The target is a DUF3820 family protein from Bacteroidota.

Target sequence (residues cited without a prefix): MDFDPREQLLKLAHAKMPFGKYEGRFLVDLPEYYVIWLKNNRLPQGLLGRQILEVYELKLNGMESILRELRSRYRKP

Starting antibody Fv (heavy chain H: and light chain L:, each numbered sequentially): VH: EVQLVESGGGLVKPGGSLKLSCAASGFSISNRWMSWVRQSPEKRLEWVAEVDPGGGDKYYPDTLTGRFTISRDNAKNTLYLEMTSLRSEDTAMYYCASQFLILYYWGQGTLVTVSA VL: DIVMTQSPSSLAVSVGEKVTMSCRSSQSLLSSDGEFNDLAWFQQKPGQSPKMLIYWADIRLSGVPDRFTGSGSGTDFTLTISSVQAEDLAVYYCKQSKSGNTFGGGTKLEIK

In silico complex, binder last:
Amino acid sequence: MDFDPREQLLKLAHAKMPFGKYEGRFLVDLPEYYVIWLKNNRLPQGLLGRQILEVYELKLNGMESILRELRSRYRKP
Amino acid sequence: EVQLVESGGGLVKPGGSLKLSCAASGFSISNRWMSWVRQSPEKRLEWVAEVDPGGGDKYYPDTLTGRFTISRDNAKNTLYLEMTSLRSEDTAMYYCASQFLILYYWGQGTLVTVSA
Amino acid sequence: DIVMTQSPSSLAVSVGEKVTMSCRSSQSLLSSDGEFNDLAWFQQKPGQSPKMLIYWADIRLSGVPDRFTGSGSGTDFTLTISSVQAEDLAVYYCKQSKSGNTFGGGTKLEIK
């Protein structure tokens, strides 16, 4: 594994949807139903797909506000 | 529901061996760093092993190197800790932990007692 | 290896009192870019596994009460509970993650 977990979390906090209905929206701000739809039907490959799954799991844990707090506190890496 | 369940603990004599298992449910461990953390009767916590998602990068404290081996079977969604040359100071509750970003999921632990 | 030292080892307070506990590391936990301290605080209530309260020295996890505050940088860190409640009975551990993972020895908080 060649990634710093801290860097990965900050990248996630600043990540935006690059296409689709909610293009340009931060991943954490995607509606839950849309995240579930992507997860089950059209999960992107690579980093974006992983980030969508991470957002989904944060939402399940009630912890998605972590990403909003980090985004406001730290600049995009 | 995310759950980690450890098993394989028990009473063992000094010099003996044990293999602990940790079964995950409610999520896949295949993309997670996985760890074993132990807690002594004196309540000291010690990170005793960790392994990357692919199973290739394993890390141990210097004092445990050579005696403990962490491994994983992603197809079975299970983490293992093989312990050899056990000593009384290895007596502890052994917890399985799964890293998710900065969060950790913990199991309830399995007790290992090393006593003559 | 990084050594983590916590003090005091135990203390007892009444509900409503302020508690401060210390964690020191043998090496700086500040990241190479100077922006983060790789220090977390954990709470372990009797009969439970440890639970993270604070990460990167001073960021509270979601759902952790506001009375818990982390502070410090480099080698000296503090956990403060502004008004202790009965449910705060626990052992509190700091943990570094800059080089491997190392817990401090813990601070046992008792409620009179």
């Amino acid at each position: 594994m060649d990634f710093d977990p801290r860097e990965q979390l900050l990248k996630l906090a600043h990540a935006k949807m690059p296409f689709g209905k909610y293009e340009g929206r931060f991943l954490v701000d995607l509606p839950e139903y849309y995240v579930i739809w992507l997860k089950n039907n059209r999960l992107p490959q690579g980093l974006l797909g992983r980030q969508i799954l991470e957002v989904y799991e944060l939402k399940l844990n009630g912890m998605e506000s972590i990403l909003r707090e980090l985004r406001s506190r730290y600049r995009k890496p | 529901e995310v759950q980690l369940v450890e098993s394989g603990g028990g009473l063992v004599k000094p010099g003996g061996s044990l293999k602990l298992s940790c079964a995950a449910s409610g999520f896949s461990i295949s993309n997670r760093w996985m760890s074993w953390v132990r807690q002594s009767p004196e309540k000291r916590l010690e990170w005793v092993a960790e392994v990357d998602p692919g199973g290739g990068d394993k890390y141990y404290p210097d004092t445990l190197t050579g005696r403990f081996t962490i491994s994983r079977d992603n197809a079975k969604n299970t983490l293992y800790l093989e312990m050899t040359s056990l000593r009384s100071e290895d007596t502890a509750m052994y917890y399985c932990a799964s890293q998710f970003l900065i969060l950790y999921y913990w199991g309830q632990g399995t007790l290992v007692t090393v006593s003559a | 290896d990084i050594v983590m030292t916590q003090s005091p080892s135990s203390l007892a307070v009444s509900v409503g009192e302020k508690v401060t506990m210390s964690c020191r590391s043998s090496q700086s936990l500040l990241s190479s870019d100077g922006e983060f301290n790789d220090l977390a605080w954990f709470q372990q209530k009797p009969g439970q596994s440890p639970k993270m309260l604070i990460y990167w020295a001073d960021i509270r996890l979601s759902g952790v009460p506001d009375r818990f505050t982390g502070s410090g940088s480099g080698t000296d860190f503090t956990l403060t509970i502004s008004s202790v409640q009965a449910e705060d009975l626990a052992v509190y551990y700091c943990k570094q993650s800059k080089s491997g993972n190392t817990f401090g020895g813990g601070t046992k908080l008792e409620i009179k």

All structures and binding outcomes here were computed from predicted interfaces, and none was measured.

The first trial, H:p.Phe100Leu/L:p.Ile59Leu, was strongly disfavored by the calculation, so the starting design remained the reference, the best design so far. H:Phe100 in CDR-H3 had rested against target residues Glu54, Glu57 and Leu58, and L:Ile59 in CDR-L2 against Arg73 and Tyr74. The variant could not be placed reliably on the target, and either edit might have been responsible.

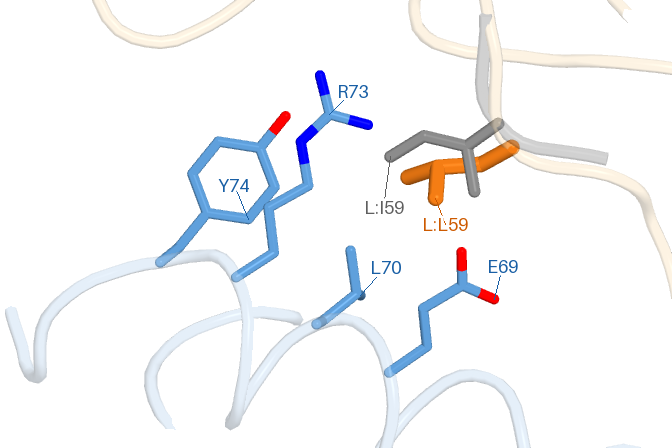
L:p.Ile59Leu near Glu69, Leu70, Arg73 and Tyr74, with the old side chain gray, the new one orange and target residues blue. Throughout, dashed lines are the polar contacts of just the one model drawn; the description keeps to bonds found in a majority of the models.

For H:p.Trp33Pro/L:p.Asp58Gln, the predicted effect was positive. In CDR-H1, tryptophan had made no lasting contact, whereas the compact, nonpolar proline ring packed against Phe3. In CDR-L2, glutamine gave up the aspartate's salt bridge to Arg73 and found no steady partner. Although their separate contributions were unknown, both edits entered the reference.

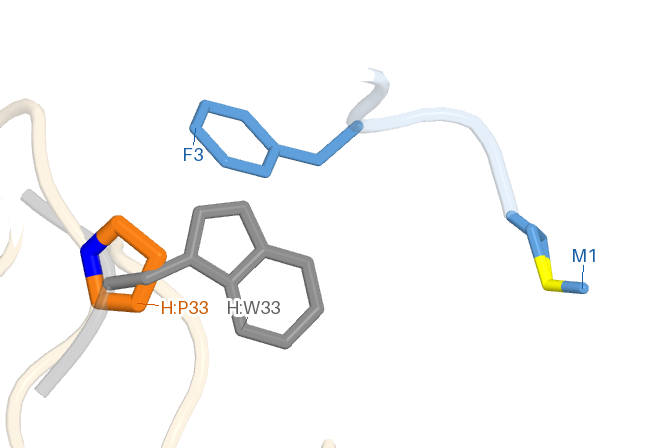
H:p.Trp33Pro beside Met1 and Phe3.

H:p.Tyr105Arg had a large negative predicted effect. This CDR-H3 tyrosine had both packed against and hydrogen-bonded to Glu57 and Asn61. Arginine kept only the bond to Asn61, forming no salt bridge with Glu57, and H:Leu101 lost touch with Leu58. A flexible, charged chain was apparently a poor substitute for a flat ring with a hydroxyl.

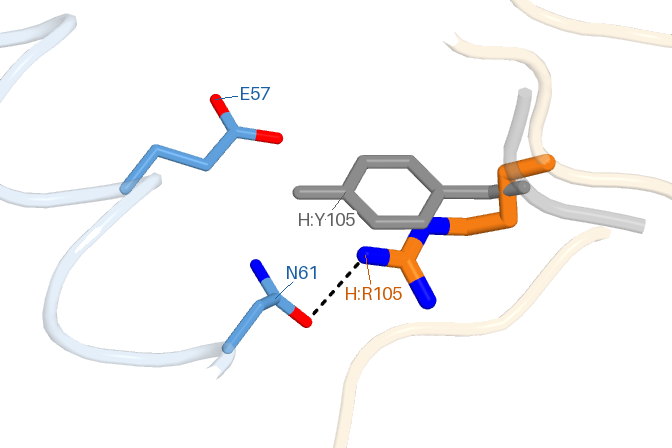
H:p.Tyr105Arg with Glu57 and Asn61.

The calculation heavily disfavored H:p.Tyr105Leu. No dependable binding arrangement emerged. Leucine's side chain cannot hydrogen-bond to Glu57 or Asn61, which suggested that hydrophobic bulk alone did not suit this polar patch.

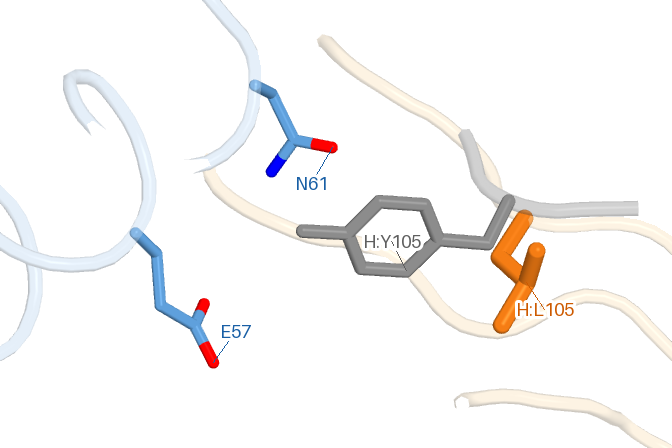
H:p.Tyr105Leu alongside Glu57 and Asn61.

Retried on the updated reference, H:p.Phe100Leu/L:p.Ile59Leu had a sharply negative predicted effect. The reference still held H:Phe100 against Glu54, Glu57 and Leu58 and L:Ile59 against Arg73 and Tyr74, but the variant's placement was again uncertain. The two adopted edits had not made this pair tolerable.

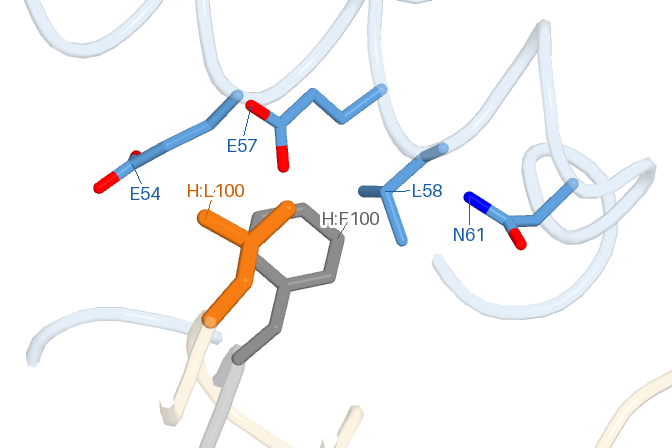
H:p.Phe100Leu among Glu54, Glu57, Leu58 and Asn61.

H:p.Leu101Val was strongly disfavored by the calculation. This CDR-H3 leucine had nestled against Gln8, Leu9 and Leu58, linking two helical stretches of the target, while valine yielded no trustworthy complex. Valine is shorter and branches closer to the backbone, so it may have been unable to span that hydrophobic gap.

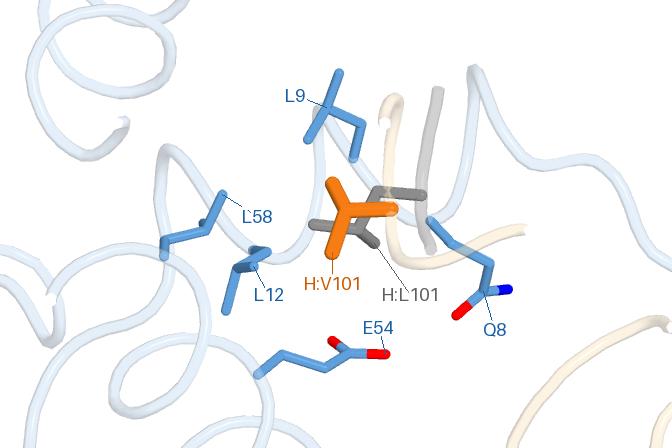
H:p.Leu101Val amid Gln8, Leu9, Leu12, Glu54 and Leu58.

The predicted effect of H:p.Pro33Trp/L:p.Ser62Tyr was markedly negative. Restoring tryptophan removed the Phe3 contact. In CDR-L2, serine's hydrogen bond to Ser65 gave way to a tyrosine that only grazed Gly62, Met63 and Ser65, and H:Leu103 came away from Met63. The ring may have been too bulky there, though the reversion could also have contributed.

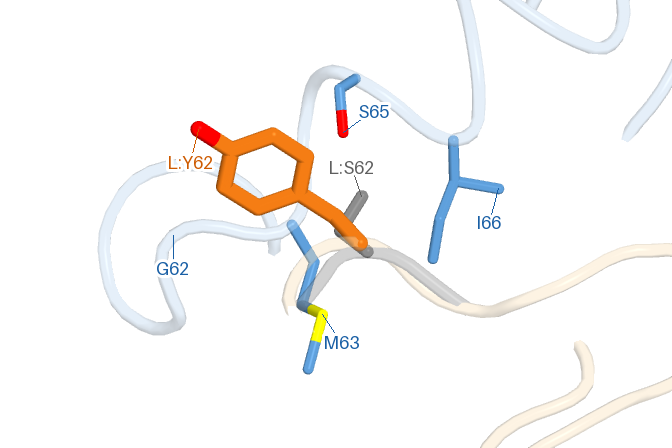
L:p.Ser62Tyr next to Gly62, Met63, Ser65 and Ile66.

L:p.Phe36Leu was disfavored by the calculation. The CDR-L1 phenylalanine had covered Arg6, Leu10 and Tyr74, whereas leucine reached only Arg6. Losing nonpolar contact with the other two was a plausible cause.

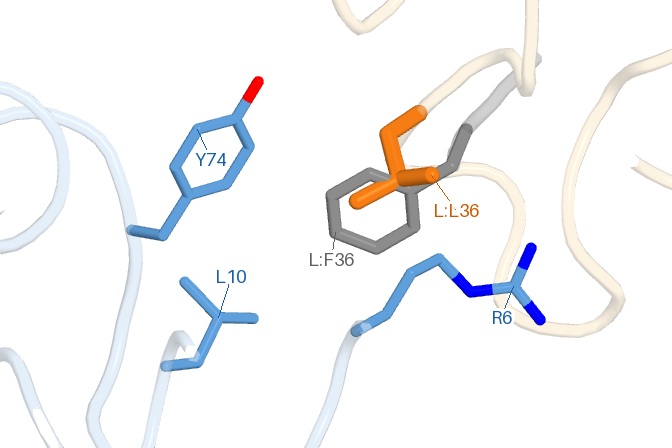
L:p.Phe36Leu with Arg6, Leu10 and Tyr74.

H:p.Phe27Glu/H:p.Tyr105Asp produced a strongly negative predicted effect. H:Phe27 in CDR-H1 had only brushed Glu57, while H:Tyr105 had gripped Glu57 and Asn61. The model found no convincing placement for the variant. Two new negative charges near Glu57 could have been repelled, and both aromatic rings were also gone.

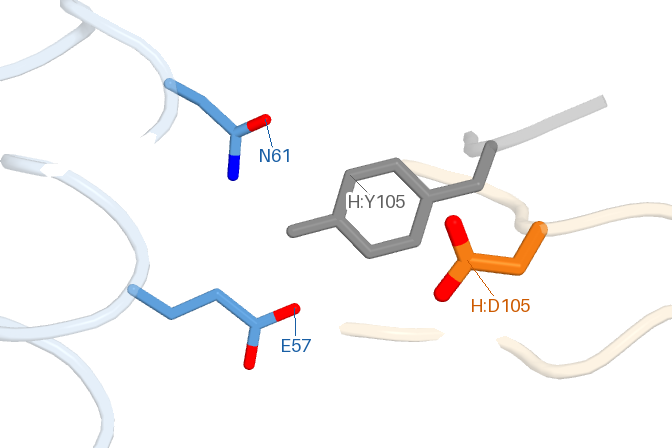
H:p.Tyr105Asp near Glu57 and Asn61.

On its own, L:p.Ile59Leu was favored by the calculation and joined the reference. Leucine kept the packing against Arg73 but lost Tyr74, while H:Ile102 in CDR-H3 gained contact with Pro5. These shifts did not clearly explain the gain. The result did point to H:p.Phe100Leu as the likely liability in the earlier pair.

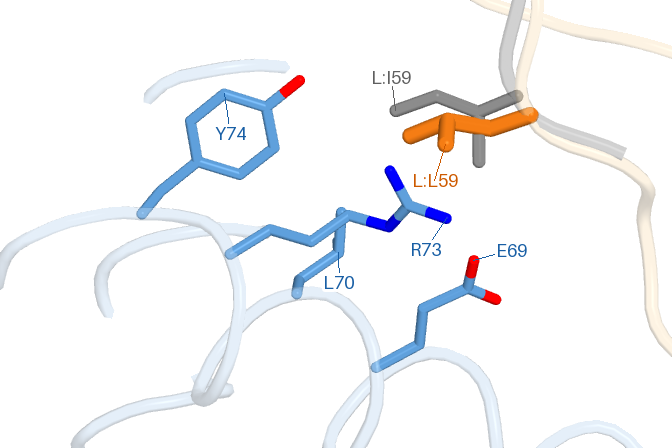
L:p.Ile59Leu beside Glu69, Leu70, Arg73 and Tyr74.

With H:p.Phe100Val/L:p.Tyr55Leu, the predicted effect was negative by a wide margin. Valine left the Glu54, Glu57 and Leu58 patch and merely skimmed Pro5, while the light-chain framework position lost its contact with Leu70. The antibody shifted: H:Leu101 traded Gln8 and Leu58 for Pro5 and Arg6, H:Ile102 met Leu58, and H:Tyr59 left Met1. One or both rings probably helped hold the original orientation.

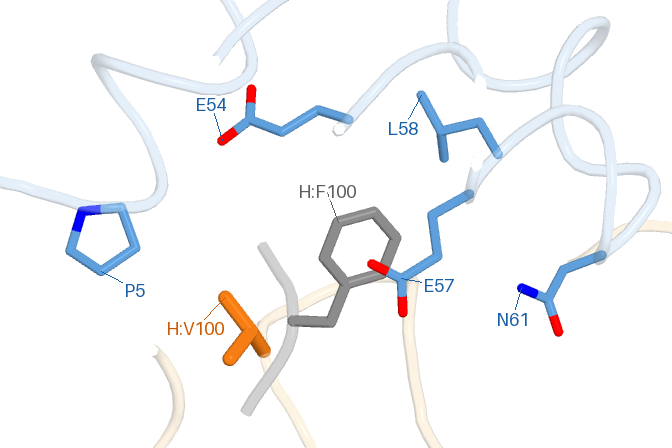
H:p.Phe100Val with Pro5, Glu54, Glu57, Leu58 and Asn61.

The calculation strongly disfavored H:p.Tyr105His/L:p.Trp56Glu. Histidine made only glancing contact with Glu57 and neither of tyrosine's hydrogen bonds. In CDR-L2, tryptophan had spread across Arg6, Leu10, Leu70 and Tyr74, and glutamate replaced all this with a salt bridge to Arg6. L:Leu61 also lost Met63. The new charge pair evidently did not offset the combined losses.

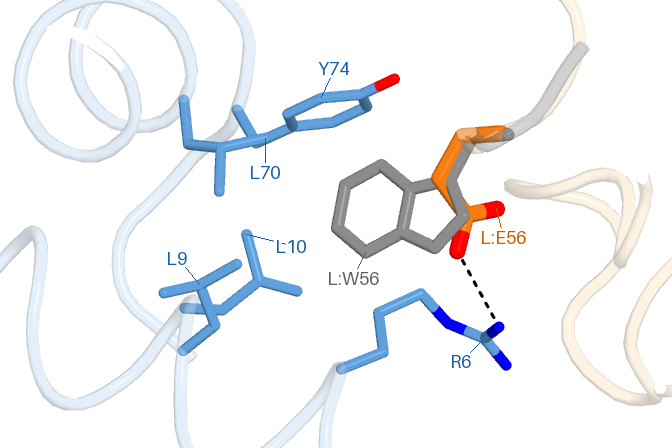
L:p.Trp56Glu among Arg6, Leu9, Leu10, Leu70 and Tyr74.

H:p.Tyr59His/L:p.Phe36Ile was essentially neutral in the calculation, and the reference stayed as it was. Histidine in CDR-H2 dropped tyrosine's contact with Met1, and H:Ile102 lost Pro5. Isoleucine at L:36 gave up Leu10 but, unlike leucine earlier, kept Tyr74 as well as Arg6. Reaching Tyr74 may therefore have mattered more than having a ring, although the second edit and the changed reference blurred the comparison.

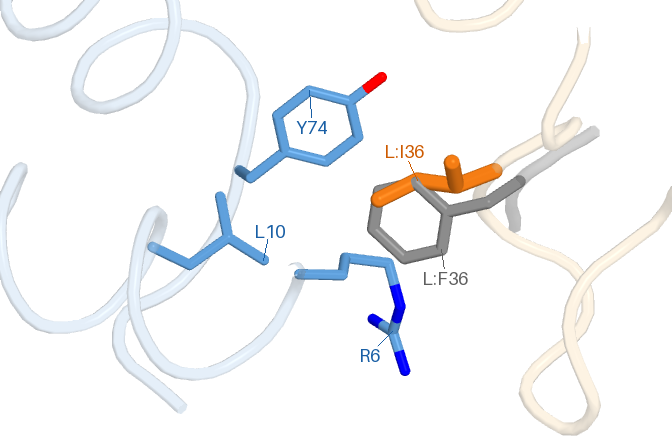
L:p.Phe36Ile near Arg6, Leu10 and Tyr74.

A large negative predicted effect followed H:p.Asn31Gly/H:p.Phe100Trp. The CDR-H1 asparagine had had no stable target partner, whereas H:Phe100 had lain against Glu54, Glu57 and Leu58. The variant's position on the target was unresolved. Tryptophan may have overfilled a site suited to phenylalanine, or glycine may have loosened its loop.

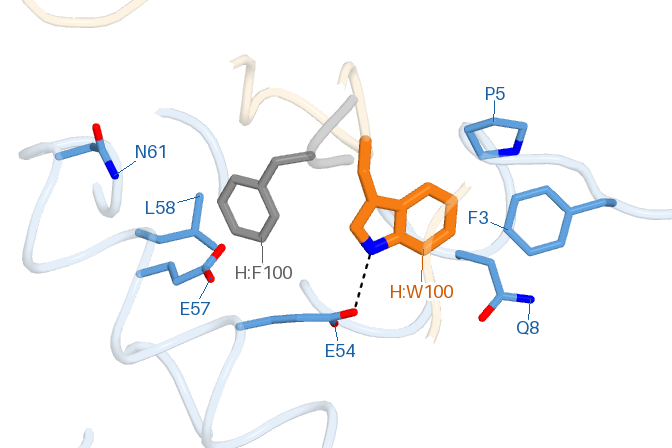
H:p.Phe100Trp surrounded by Phe3, Pro5, Gln8, Glu54, Glu57, Leu58 and Asn61.

H:p.Pro53Lys/L:p.Trp56Gln was heavily disfavored by the calculation. Lysine, replacing a CDR-H2 proline with no steady contact, only brushed Phe3, and H:Tyr59 lost Met1. Glutamine retained Arg6 but left Leu10, Leu70 and Tyr74 uncovered. As with glutamate, a polar side chain seemed ill suited to this largely hydrophobic patch, though neither was tested alone.

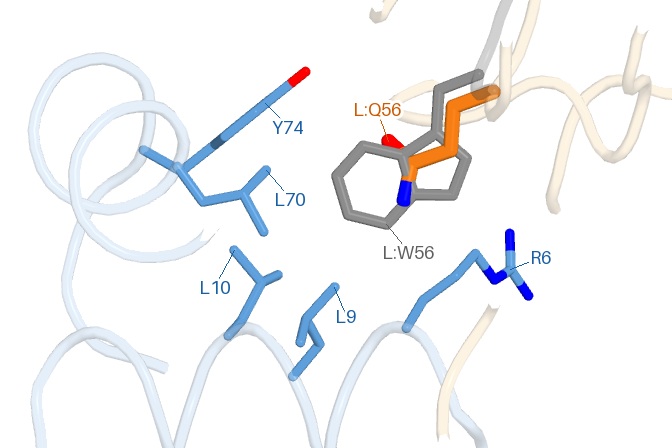
L:p.Trp56Gln with Arg6, Leu9, Leu10, Leu70 and Tyr74.

The predicted effect of L:p.Asp38Tyr was positive, and the edit was carried into the reference. This CDR-L1 aspartate had formed a salt bridge with Arg6, whereas tyrosine packed against Asp4 and hydrogen-bonded to it. L:Asp33 took over the pairing with Arg6, and H:Gln99 gained a hydrogen bond to the Phe3 backbone. A fuller hold on the target's N-terminal loop apparently outweighed L:Trp56 losing Tyr74.

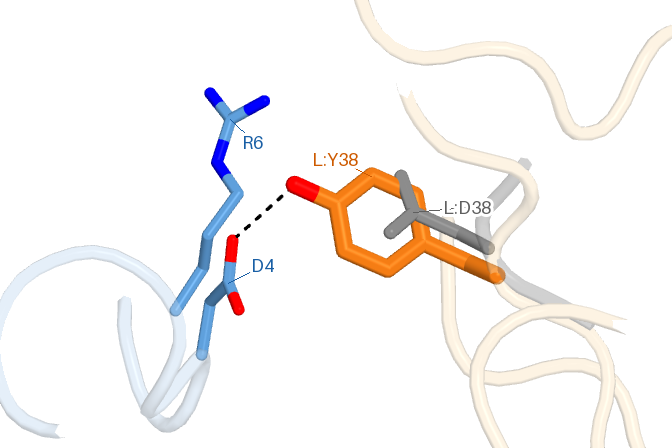
L:p.Asp38Tyr beside Asp4 and Arg6.

The calculation disfavored L:p.Tyr38Phe. Phenylalanine still packed against Asp4 but could not hydrogen-bond to it, and a new contact between H:Glu50 and Met1 did not compensate. Since the two side chains differ only by a hydroxyl, that bond was probably part of tyrosine's advantage.

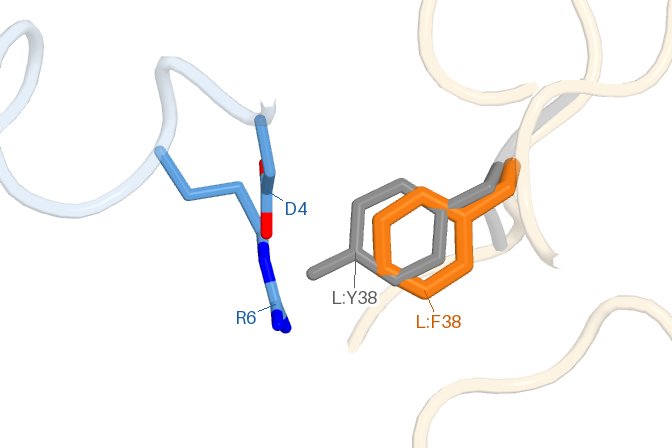
L:p.Tyr38Phe next to Asp4 and Arg6.

The best design overall carried H:p.Trp33Pro/L:p.Asp38Tyr/L:p.Asp58Gln/L:p.Ile59Leu. The calculation favored it far above the starting design and modelled its interface with confidence.

Final sequence: VH: EVQLVESGGGLVKPGGSLKLSCAASGFSISNRPMSWVRQSPEKRLEWVAEVDPGGGDKYYPDTLTGRFTISRDNAKNTLYLEMTSLRSEDTAMYYCASQFLILYYWGQGTLVTVSA VL: DIVMTQSPSSLAVSVGEKVTMSCRSSQSLLSSDGEFNYLAWFQQKPGQSPKMLIYWAQLRLSGVPDRFTGSGSGTDFTLTISSVQAEDLAVYYCKQSKSGNTFGGGTKLEIK

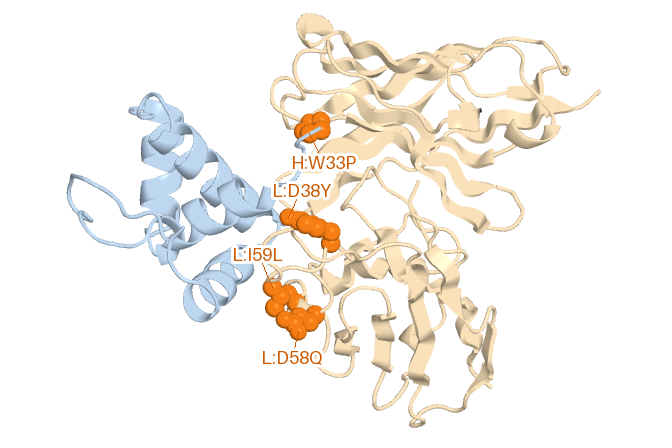
The whole final complex, with the target pale blue, the binder pale orange and side chains that differ from the start shown as orange spheres.

For this target, the predictions favor a CDR-H3 closely fitted to the helical surface. That means phenylalanine at H:100 against Glu54, Glu57 and Leu58, leucine at H:101 reaching both Leu9 and Leu58, and tyrosine at H:105 supplying a ring and hydrogen bonds for Glu57 and Asn61. The evidence is firmest for H:101 and H:105, which were edited singly.

On the light chain, the predictions favor a broad aromatic at L:56 over Arg6, Leu9 and Leu70, a hydrophobic side chain at L:36 that reaches Tyr74, and leucine at L:59 against Arg73. With less certainty, they favor a small hydrogen-bonding residue at L:62 beside Ser65. At the target's N-terminal loop, they favor tyrosine at L:38, with its hydroxyl on Asp4, and probably proline at H:33 against Phe3.

The changes to avoid, by these calculations, are resizing the CDR-H3 anchors, removing hydroxyls that hydrogen-bond to the target, and trading broad packing for a polar or charged side chain. Individual salt bridges appear more negotiable, since the favored design gave up the one to Arg73 and supplied the one to Arg6 from another residue.